# Fitting a nanobody to a PepSY-like protein

The target is a putative beta-lactamase-inhibitor-like, PepSY-like domain-containing protein from unclassified Bacteroidota. The site lies mainly on its beta strands and adjoining loops, with a small contribution from a helix.

Target sequence: MKKMILAVLILSVTTASAQKISANKVPAVVSKAVDQKFPDAQALKWERENDNFEANFKDGLKNRSVLVAPSGKIMEVETAIGTASLPAKVREYVSANYKNAKIKEAAEIVQASGEMNYEAEVNGMDLLFSSKGTFIKAVKD

Starting nanobody (VHH) sequence: DVQLQASGGGSVQAGGSLRLSCVASQNISSIALVGWYRQVPGSQRERVALIAFSFSMYAGSVEGRFTISRDNAKNSIYLQMNNLKPEDSAVYYCRAGDDPDYWGQGTQVTVSS

Predicted structure:
Amino acid sequence: MKKMILAVLILSVTTASAQKISANKVPAVVSKAVDQKFPDAQALKWERENDNFEANFKDGLKNRSVLVAPSGKIMEVETAIGTASLPAKVREYVSANYKNAKIKEAAEIVQASGEMNYEAEVNGMDLLFSSKGTFIKAVKD
Amino acid sequence: DVQLQASGGGSVQAGGSLRLSCVASQNISSIALVGWYRQVPGSQRERVALIAFSFSMYAGSVEGRFTISRDNAKNSIYLQMNNLKPEDSAVYYCRAGDDPDYWGQGTQVTVSS
Repeated sequence: MKKMILAVLILSVTTASAQKISANKVPAVVSKAVDQKFPDAQALKWERENDNFEANFKDGLKNRSVLVAPSGKIMEVETAIGTASLPAKVREYVSANYKNAKIKEAAEIVQASGEMNYEAEVNGMDLLFSSKGTFIKAVKD
Repeated sequence: DVQLQASGGGSVQAGGSLRLSCVASQNISSIALVGWYRQVPGSQRERVALIAFSFSMYAGSVEGRFTISRDNAKNSIYLQMNNLKPEDSAVYYCRAGDDPDYWGQGTQVTVSS
């Protein structure tokens, strides 16, 4: 029998999660920032993520996820890539640490600072790597 | 080590255009970061345009006027500069990589009013 101790340990952990929102609830400065930066965006969908807004859209053949602060500042751009486009070092790490697991999805991530990362989804987790393929952390999907 | 050779600078009147080129001494197709920076005497070198993976970034002062591109087959990085202003006058430096990074020697751009 599972105890409800996790719920009672309400040391009350609330996990932030992305929640779908309609476009009319997105601040104008936020939607304008995405429209100006990605004028060819198609199938645009919005989610609220903590205090930020996430735009998901097609940009030509690319699937992008863009995190935007309430101020309209683009904080992060994530672009889906084929798993074969990951550095060999990333695939080697997954093979060594996640026996028999397959990389389900992969992405390139650019921060507002210009910092670049790779992301690989394995076993319901997002594994984050440096631009050189060095492992940084794993986050539950 | 990668050596970068920048060219295409020169003098032009305001409203004009220039195209800068940067040729690498060896294959840079695996380098995810390339860019152009500029420096005015007495100031720090500033980022003008950057390609990081498949995403391009621009300084606000050049957005809509400048376009960065790369041609991996020619080991080259380009900066198309349109509607040039006197404020764009600087030495322009190309960059490839991020730790290690490699820099060109610079090419002078002078825009007269």

All structures and binding outcomes here are computed, not measured. Numbering is sequential along each chain, with no antibody scheme. Changes are always made to the binder, starting from the best design so far, called the reference.

## 1. S54Q/D99W

Problem: Ser54 in CDR2 rests against target Lys62, while Asp99 in CDR3 forms a salt bridge and a backbone hydrogen bond with target Lys132. What happens when S54Q/D99W enlarges both?

Solution: The design is predicted to bind far worse, and no reliable pose emerges. Losing the charge pair may contribute, but the two changes cannot be separated.

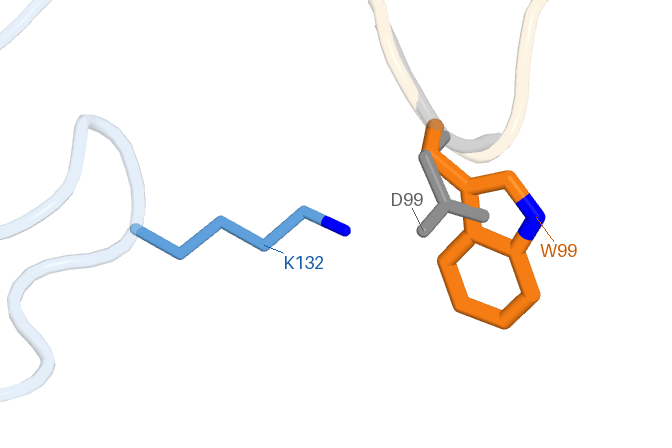
D99W is overlaid on the reference pose near target Lys132, with the old side chain gray, the new one orange and the target's residues blue. Throughout, dashed lines are the polar contacts of just the one model drawn; some don't hold up in repeat predictions, and the text doesn't count them.

## 2. F55V

Problem: Phe55 in CDR2 contacts target Lys37, Phe38, Val77 and Val110. How does the smaller side chain of F55V fare?

Solution: It is predicted to stabilize the complex, and this design becomes the reference. Val55 keeps the contacts with target Val77 and Val110, suggesting that a compact hydrophobic group fits this patch more easily than a ring.

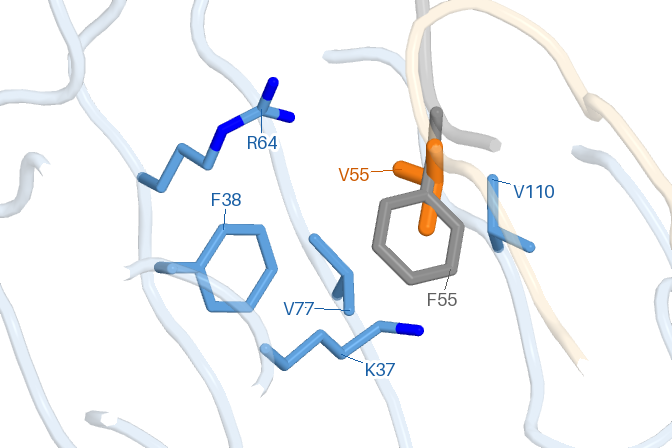
F55V is shown among target Lys37, Phe38, Arg64, Val77 and Val110.

## 3. L33I/A52S

Problem: Leu33 in CDR1 touches target Met116, and Ala52 in CDR2 touches target Val110 and Met116. What follows when L33I/A52S moves a branch point and adds a hydroxyl?

Solution: This is a better predicted binder, so both changes join F55V in the reference. Ile33 meets target Gly114 and Met116, and Ser52 hydrogen-bonds to target Glu108.

The pose also shifts. Framework residues Tyr37 and Arg47 gain hydrogen bonds to the target backbone at Ser113 and Ala112, respectively, and binder Leu50 reaches target Gly114. Binder Phe53 gives up packing against target Glu108, Val110 and Met116. The new contacts plausibly outweigh that loss, though neither change earns the credit alone.

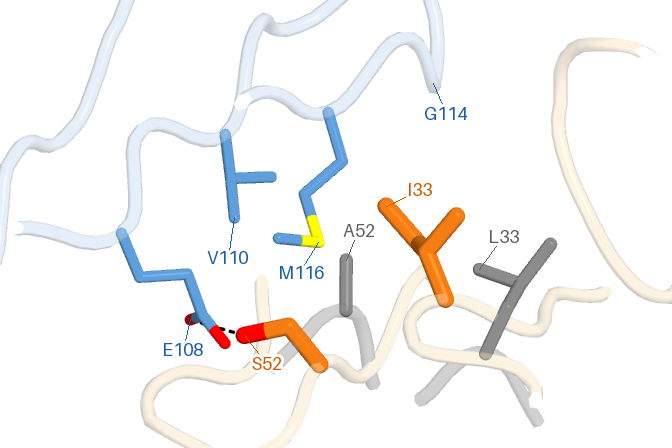
L33I/A52S appears with target Glu108, Val110, Gly114 and Met116.

## 4. I33A/V55F

Problem: Ile33 lies against target Gly114 and Met116, and Val55 now against target Phe38, Val77 and Val110. What does I33A/V55F do by trimming one and restoring the other's ring?

Solution: The pair is predicted to destabilize the complex greatly, leaving its arrangement uncertain. Alanine probably sacrifices packing, and phenylalanine is already the less favored residue in design 2.

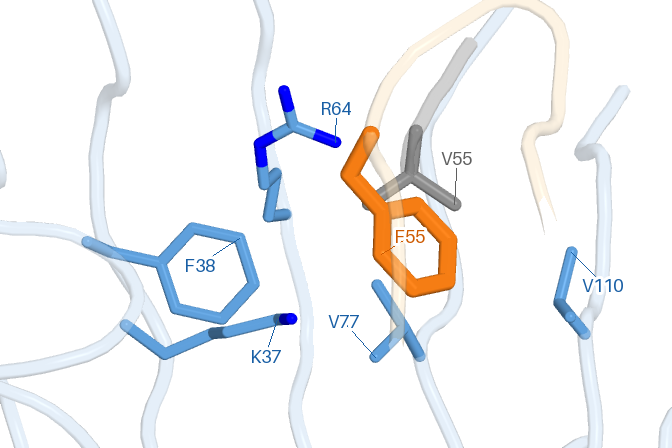
V55F is drawn beside target Lys37, Phe38, Arg64, Val77 and Val110.

## 5. A32V/Y58Q

Problem: Ala32 in CDR1 sits against target Met116, while Tyr58 in CDR2 only grazes target Lys37. How does A32V/Y58Q compare?

Solution: It is a far poorer predicted binder, with no dependable pose. Valine might crowd target Met116, or the tyrosine might support the binder's own structure; the contacts cannot decide.

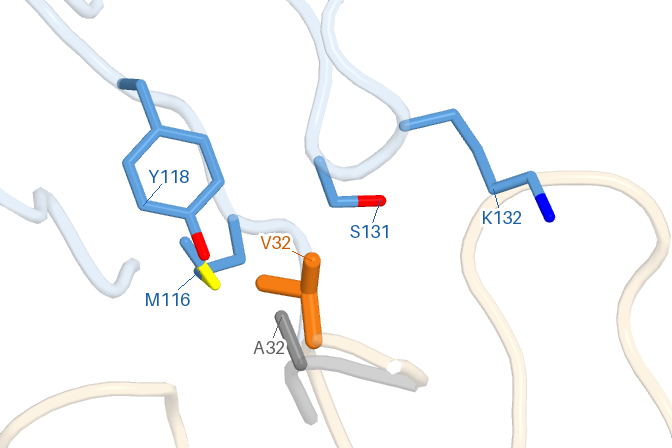
A32V is laid onto the reference pose near target Met116, Tyr118, Ser131 and Lys132.

## 6. I33P

Problem: Ile33 covers target Gly114 and Met116. What is the effect of I33P alone?

Solution: The design is predicted to bind much worse. Pro33 retains only target Met116. Binder Tyr37 loses its bond to target Ser113, and binder Asp98 its packing against target Glu115. Proline's shorter reach and constrained backbone may disturb this whole stretch of the interface.

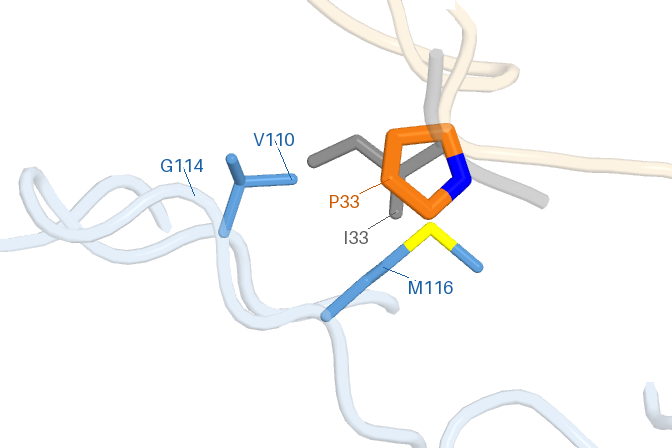
I33P is shown with target Val110, Gly114 and Met116.

## 7. L50M/D98Y

Problem: Leu50 in CDR2 touches target Gly114. Asp98 in CDR3 lies against target Glu115 and hydrogen-bonds to target Ser131 and the Met116 backbone. What comes of L50M/D98Y?

Solution: These changes are predicted to destabilize the complex strongly. Met50 adds target Val110, and Tyr98 bonds to the target backbone at Gly114 and Glu115 instead. Binder Tyr37 loses its bond to target Ser113, and binder Met57 leaves target Val77 and Ala112. The new contacts apparently cannot replace the old network.

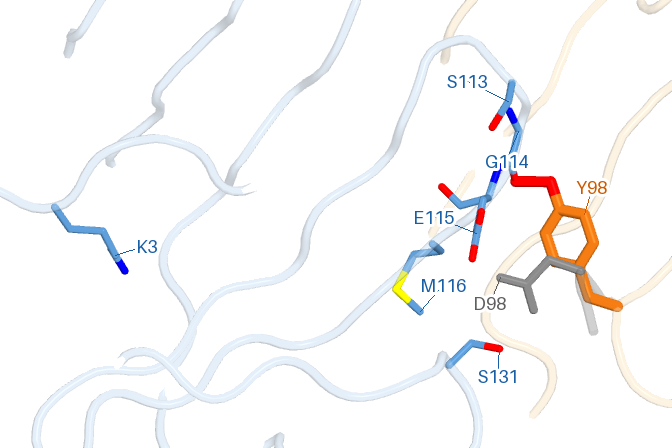
D98Y appears near target Ser113, Gly114, Glu115, Met116 and Ser131.

## 8. L50R/D98G

Problem: Leu50 again starts beside target Gly114, and Asp98 beside target Glu115, Met116 and Ser131. What if L50R/D98G adds a positive charge at one and removes the other's side chain?

Solution: The result is a much poorer predicted binder that cannot be placed reliably. Arginine may be awkward in a closely packed spot, and glycine cannot make side-chain hydrogen bonds.

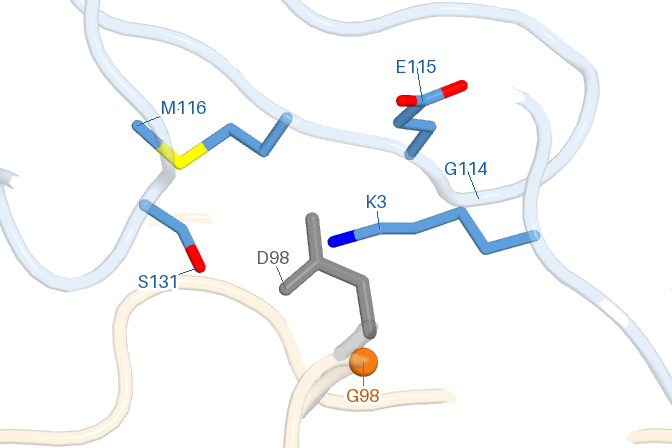
D98G is overlaid on the reference pose beside target Gly114, Glu115, Met116 and Ser131.

## 9. S54P/D98I

Problem: Ser54 now makes backbone hydrogen bonds with target Lys62, Arg64 and Glu108, touches Thr79, and offers its hydroxyl to Glu108. Asp98 bonds to target Met116 and Ser131. How does the nonpolar pair S54P/D98I fare?

Solution: It is predicted to bind far worse, without a trustworthy pose. Neither new side chain can hydrogen-bond, and proline also lacks a backbone NH, so both polar anchors are probably compromised.

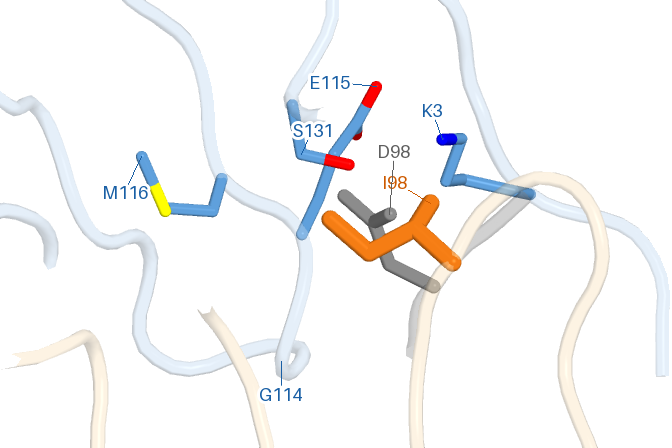
D98I is laid onto the reference pose near target Glu115, Met116 and Ser131.

## 10. L50I/S54R

Problem: Leu50 contacts target Gly114, and Ser54 bonds to target Lys62, Arg64 and Glu108. What does L50I/S54R do, with its positive charge near that glutamate?

Solution: This design is predicted to bind worse. Ile50 adds target Ala112, while Arg54 forms a salt bridge with target Glu108 and reaches Ile81. However, position 54 keeps only its backbone bond to target Arg64, and binder Phe53 loses its own to target Glu108. The salt bridge may not repay those losses.

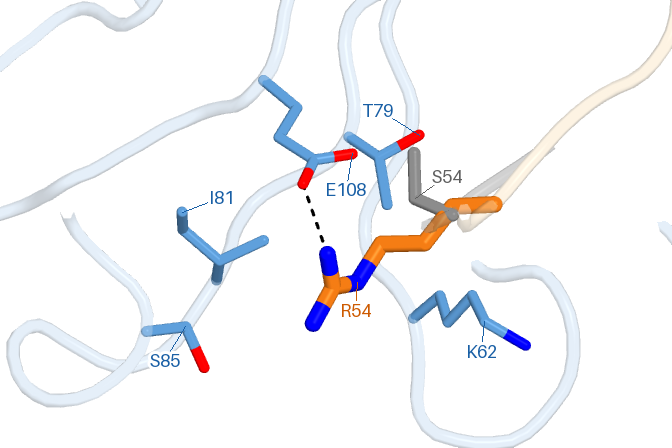
S54R is drawn with target Lys62, Thr79, Ile81 and Glu108.

## 11. F53I/Y58N

Problem: Phe53 in CDR2 makes a backbone hydrogen bond to target Glu108, and Tyr58 brushes target Lys37. What happens when F53I/Y58N removes both rings?

Solution: Predicted binding is about the same, and the reference stays. Ile53 only skims target Glu108, and Asn58 has no lasting target contact. Neither ring seems essential in this pose.

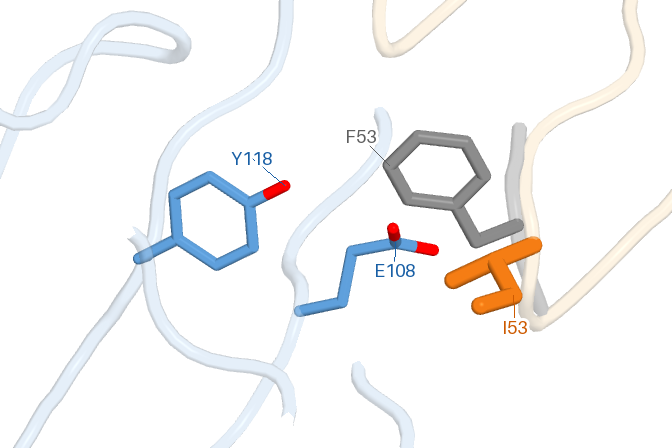
F53I appears beside target Glu108 and Tyr118.

## 12. I33S/M57Y

Problem: Ile33 meets target Gly114 and Met116, while Met57 in CDR2 spans target Val77, Val110 and Ala112. Where does I33S/M57Y lead?

Solution: The pair is predicted to destabilize the complex severely, and no clear pose is found. Serine probably gives up hydrophobic packing, while tyrosine may be too bulky for the methionine's place.

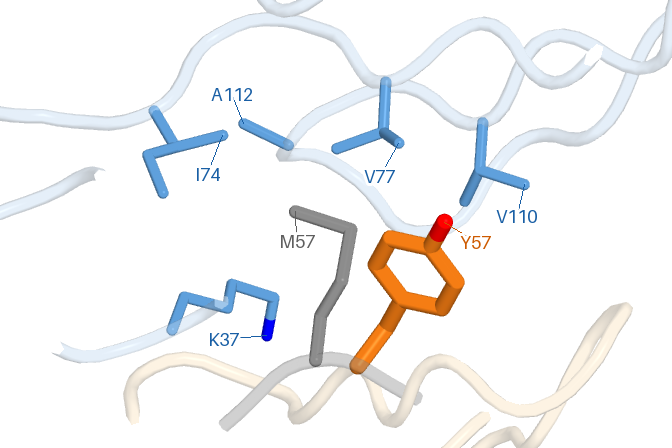
M57Y is shown among target Lys37, Ile74, Val77, Val110 and Ala112.

## 13. S52L/R95K

Problem: Ser52 hydrogen-bonds to target Glu108, and Arg95 in CDR3 lightly touches target Ser113 and Gly114. How does S52L/R95K compare?

Solution: It is a far poorer predicted binder and adopts a different pose. Leu52 lies against target Phe38 and Ile74, and Lys95 makes no consistent contact. A larger nonpolar residue probably suits the space beside target Glu108 badly, although R95K may contribute.

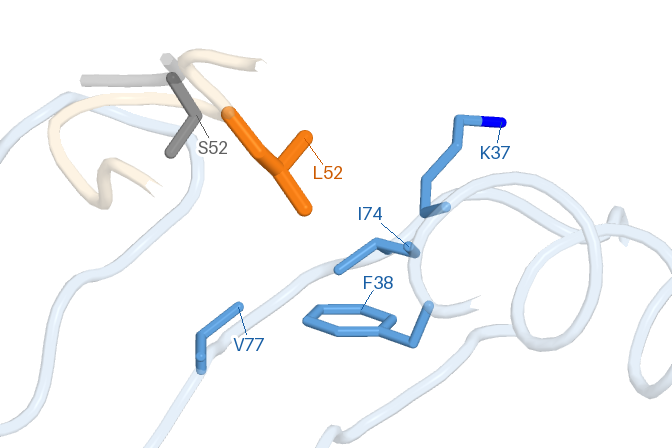
S52L appears near target Lys37, Phe38, Ile74 and Val77, with the reference binder laid onto the new pose.

## 14. S56Q/D99N

Problem: Ser56 in CDR2 has a backbone hydrogen bond to target Lys37, and Asp99 now forms a salt bridge with target Lys3. What is the effect of S56Q/D99N?

Solution: The design is predicted to bind about as well and is not carried forward. Gln56 keeps the backbone bond, while Asn99 merely grazes target Glu115. The salt bridge therefore appears dispensable.

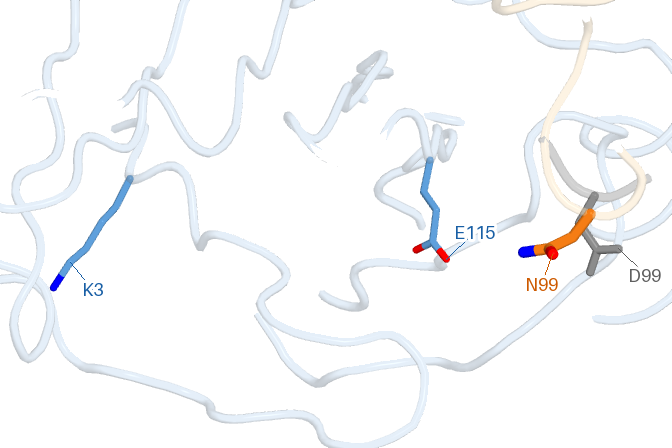
D99N is drawn with target Lys3 and Glu115.

## 15. I33A/F53N

Problem: Ile33 rests on target Gly114 and Met116, and the Phe53 backbone bonds to target Glu108. What follows from shrinking both with I33A/F53N?

Solution: The nanobody is predicted to bind much worse. Ala33 hardly reaches target Met116, and Asn53 hardly reaches target Glu108. Binder Tyr37 loses its bond to target Ser113, and binder Asp98 loses its packing on target Glu115 and bond to Met116. The resemblance to I33P points toward position 33.

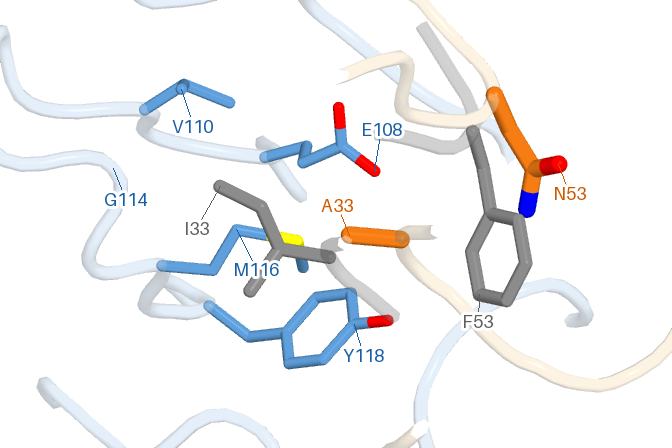
I33A/F53N is shown with target Glu108, Val110, Gly114, Met116 and Tyr118.

## 16. S29P/F53N

Problem: Ser29 in CDR1 has no persistent target contact, while Phe53 has its backbone bond to target Glu108. How does S29P/F53N fare?

Solution: Predicted binding is essentially unchanged, so the reference stands. Pro29 stays out of the interface, Asn53 brushes target Glu108, and binder Arg47 loses its bond to target Ala112. Since F53N is tolerated here, I33A is the likelier cause of the loss in design 15.

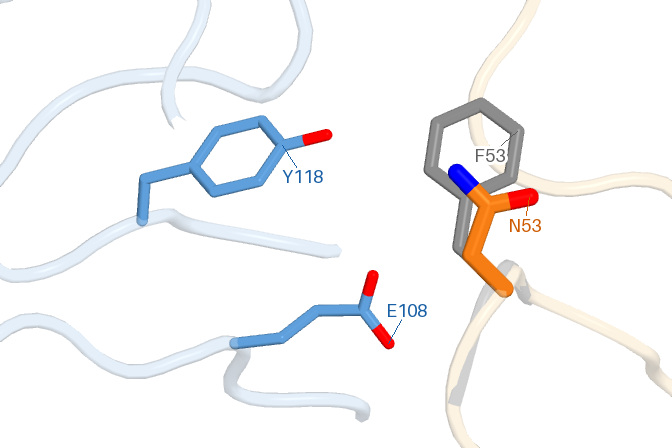
F53N appears next to target Glu108 and Tyr118.

## 17. R95N/D99W

Problem: Arg95 skims target Ser113 and Gly114, and Asp99 pairs with target Lys3. What happens when R95N/D99W removes both charges?

Solution: The changes are predicted to destabilize the complex greatly, with no credible pose. Design 14 tolerates a neutral residue at 99, so tryptophan's bulk or the loss of Arg95 is the more plausible cause.

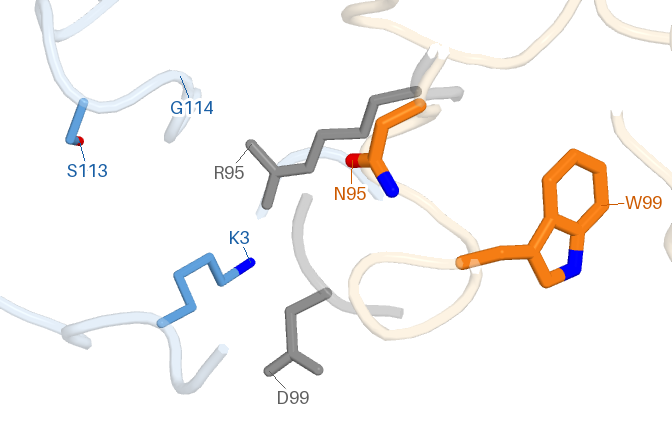
R95N/D99W is overlaid on the reference pose near target Lys3, Ser113 and Gly114.

## 18. F53P/M57L

Problem: Phe53 bonds through its backbone to target Glu108, and Met57 contacts target Val77, Val110 and Ala112. What does F53P/M57L do?

Solution: The design is predicted to bind better and becomes the reference. Pro53 nestles against target Glu108, and Leu57 retains only target Val77. In CDR3, Arg95 gains a hydrogen bond to the target's Ser113 backbone, and Pro100 meets target Lys132. Proline may steady CDR2 in a useful shape, but its effect cannot be separated from leucine's.

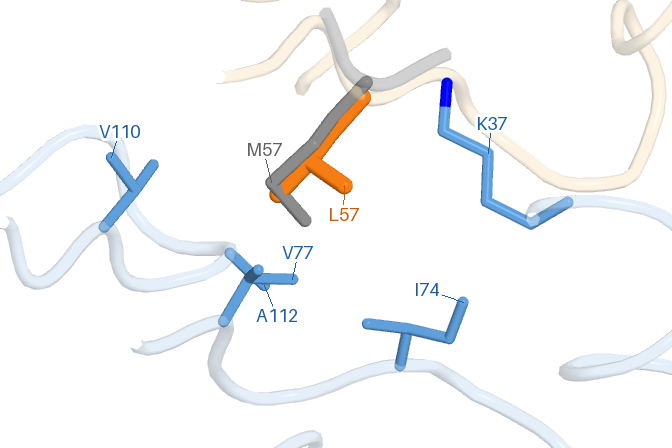
M57L is drawn among target Lys37, Ile74, Val77, Val110 and Ala112.

## What this target wants

Design 18 is the best overall. It carries L33I/A52S/F53P/F55V/M57L, has a confidently modelled interface and is predicted to bind far better than the start.

Final sequence: DVQLQASGGGSVQAGGSLRLSCVASQNISSIAIVGWYRQVPGSQRERVALISPSVSLYAGSVEGRFTISRDNAKNSIYLQMNNLKPEDSAVYYCRAGDDPDYWGQGTQVTVSS

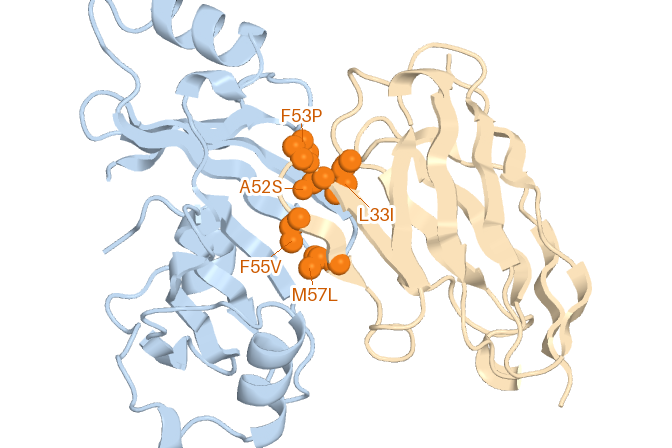
The final complex shows the target in pale blue and the binder in pale orange, with side chains that differ from the start as orange spheres.

The predictions favor aliphatic side chains at two patches. Binder Ile33, supported by Ala32 and Leu50, covers the area around target Gly114 and Met116. Binder Val55 and Leu57 meet target Val77, with Val55 also reaching target Phe38 and Val110.

They also favor small polar residues at the hydrogen-bonding anchors: binder Ser52 and Ser54 facing target Glu108, and binder Asp98 facing target Ser131 and the Met116 backbone. Binder Tyr37, Arg47 and Arg95 hold the backbone of the target's Ala112–Ser113 loop. Binder positions 53 and 56 appear more permissive, with proline at 53 in the best design.

The predictions disfavor proline or small residues at 33 and phenylalanine at 55. Designs with bulk at 52, tyrosine at 57, tryptophan at 99, or a replacement for Ser54 or Asp98 also fare worse, though that evidence comes only from paired changes.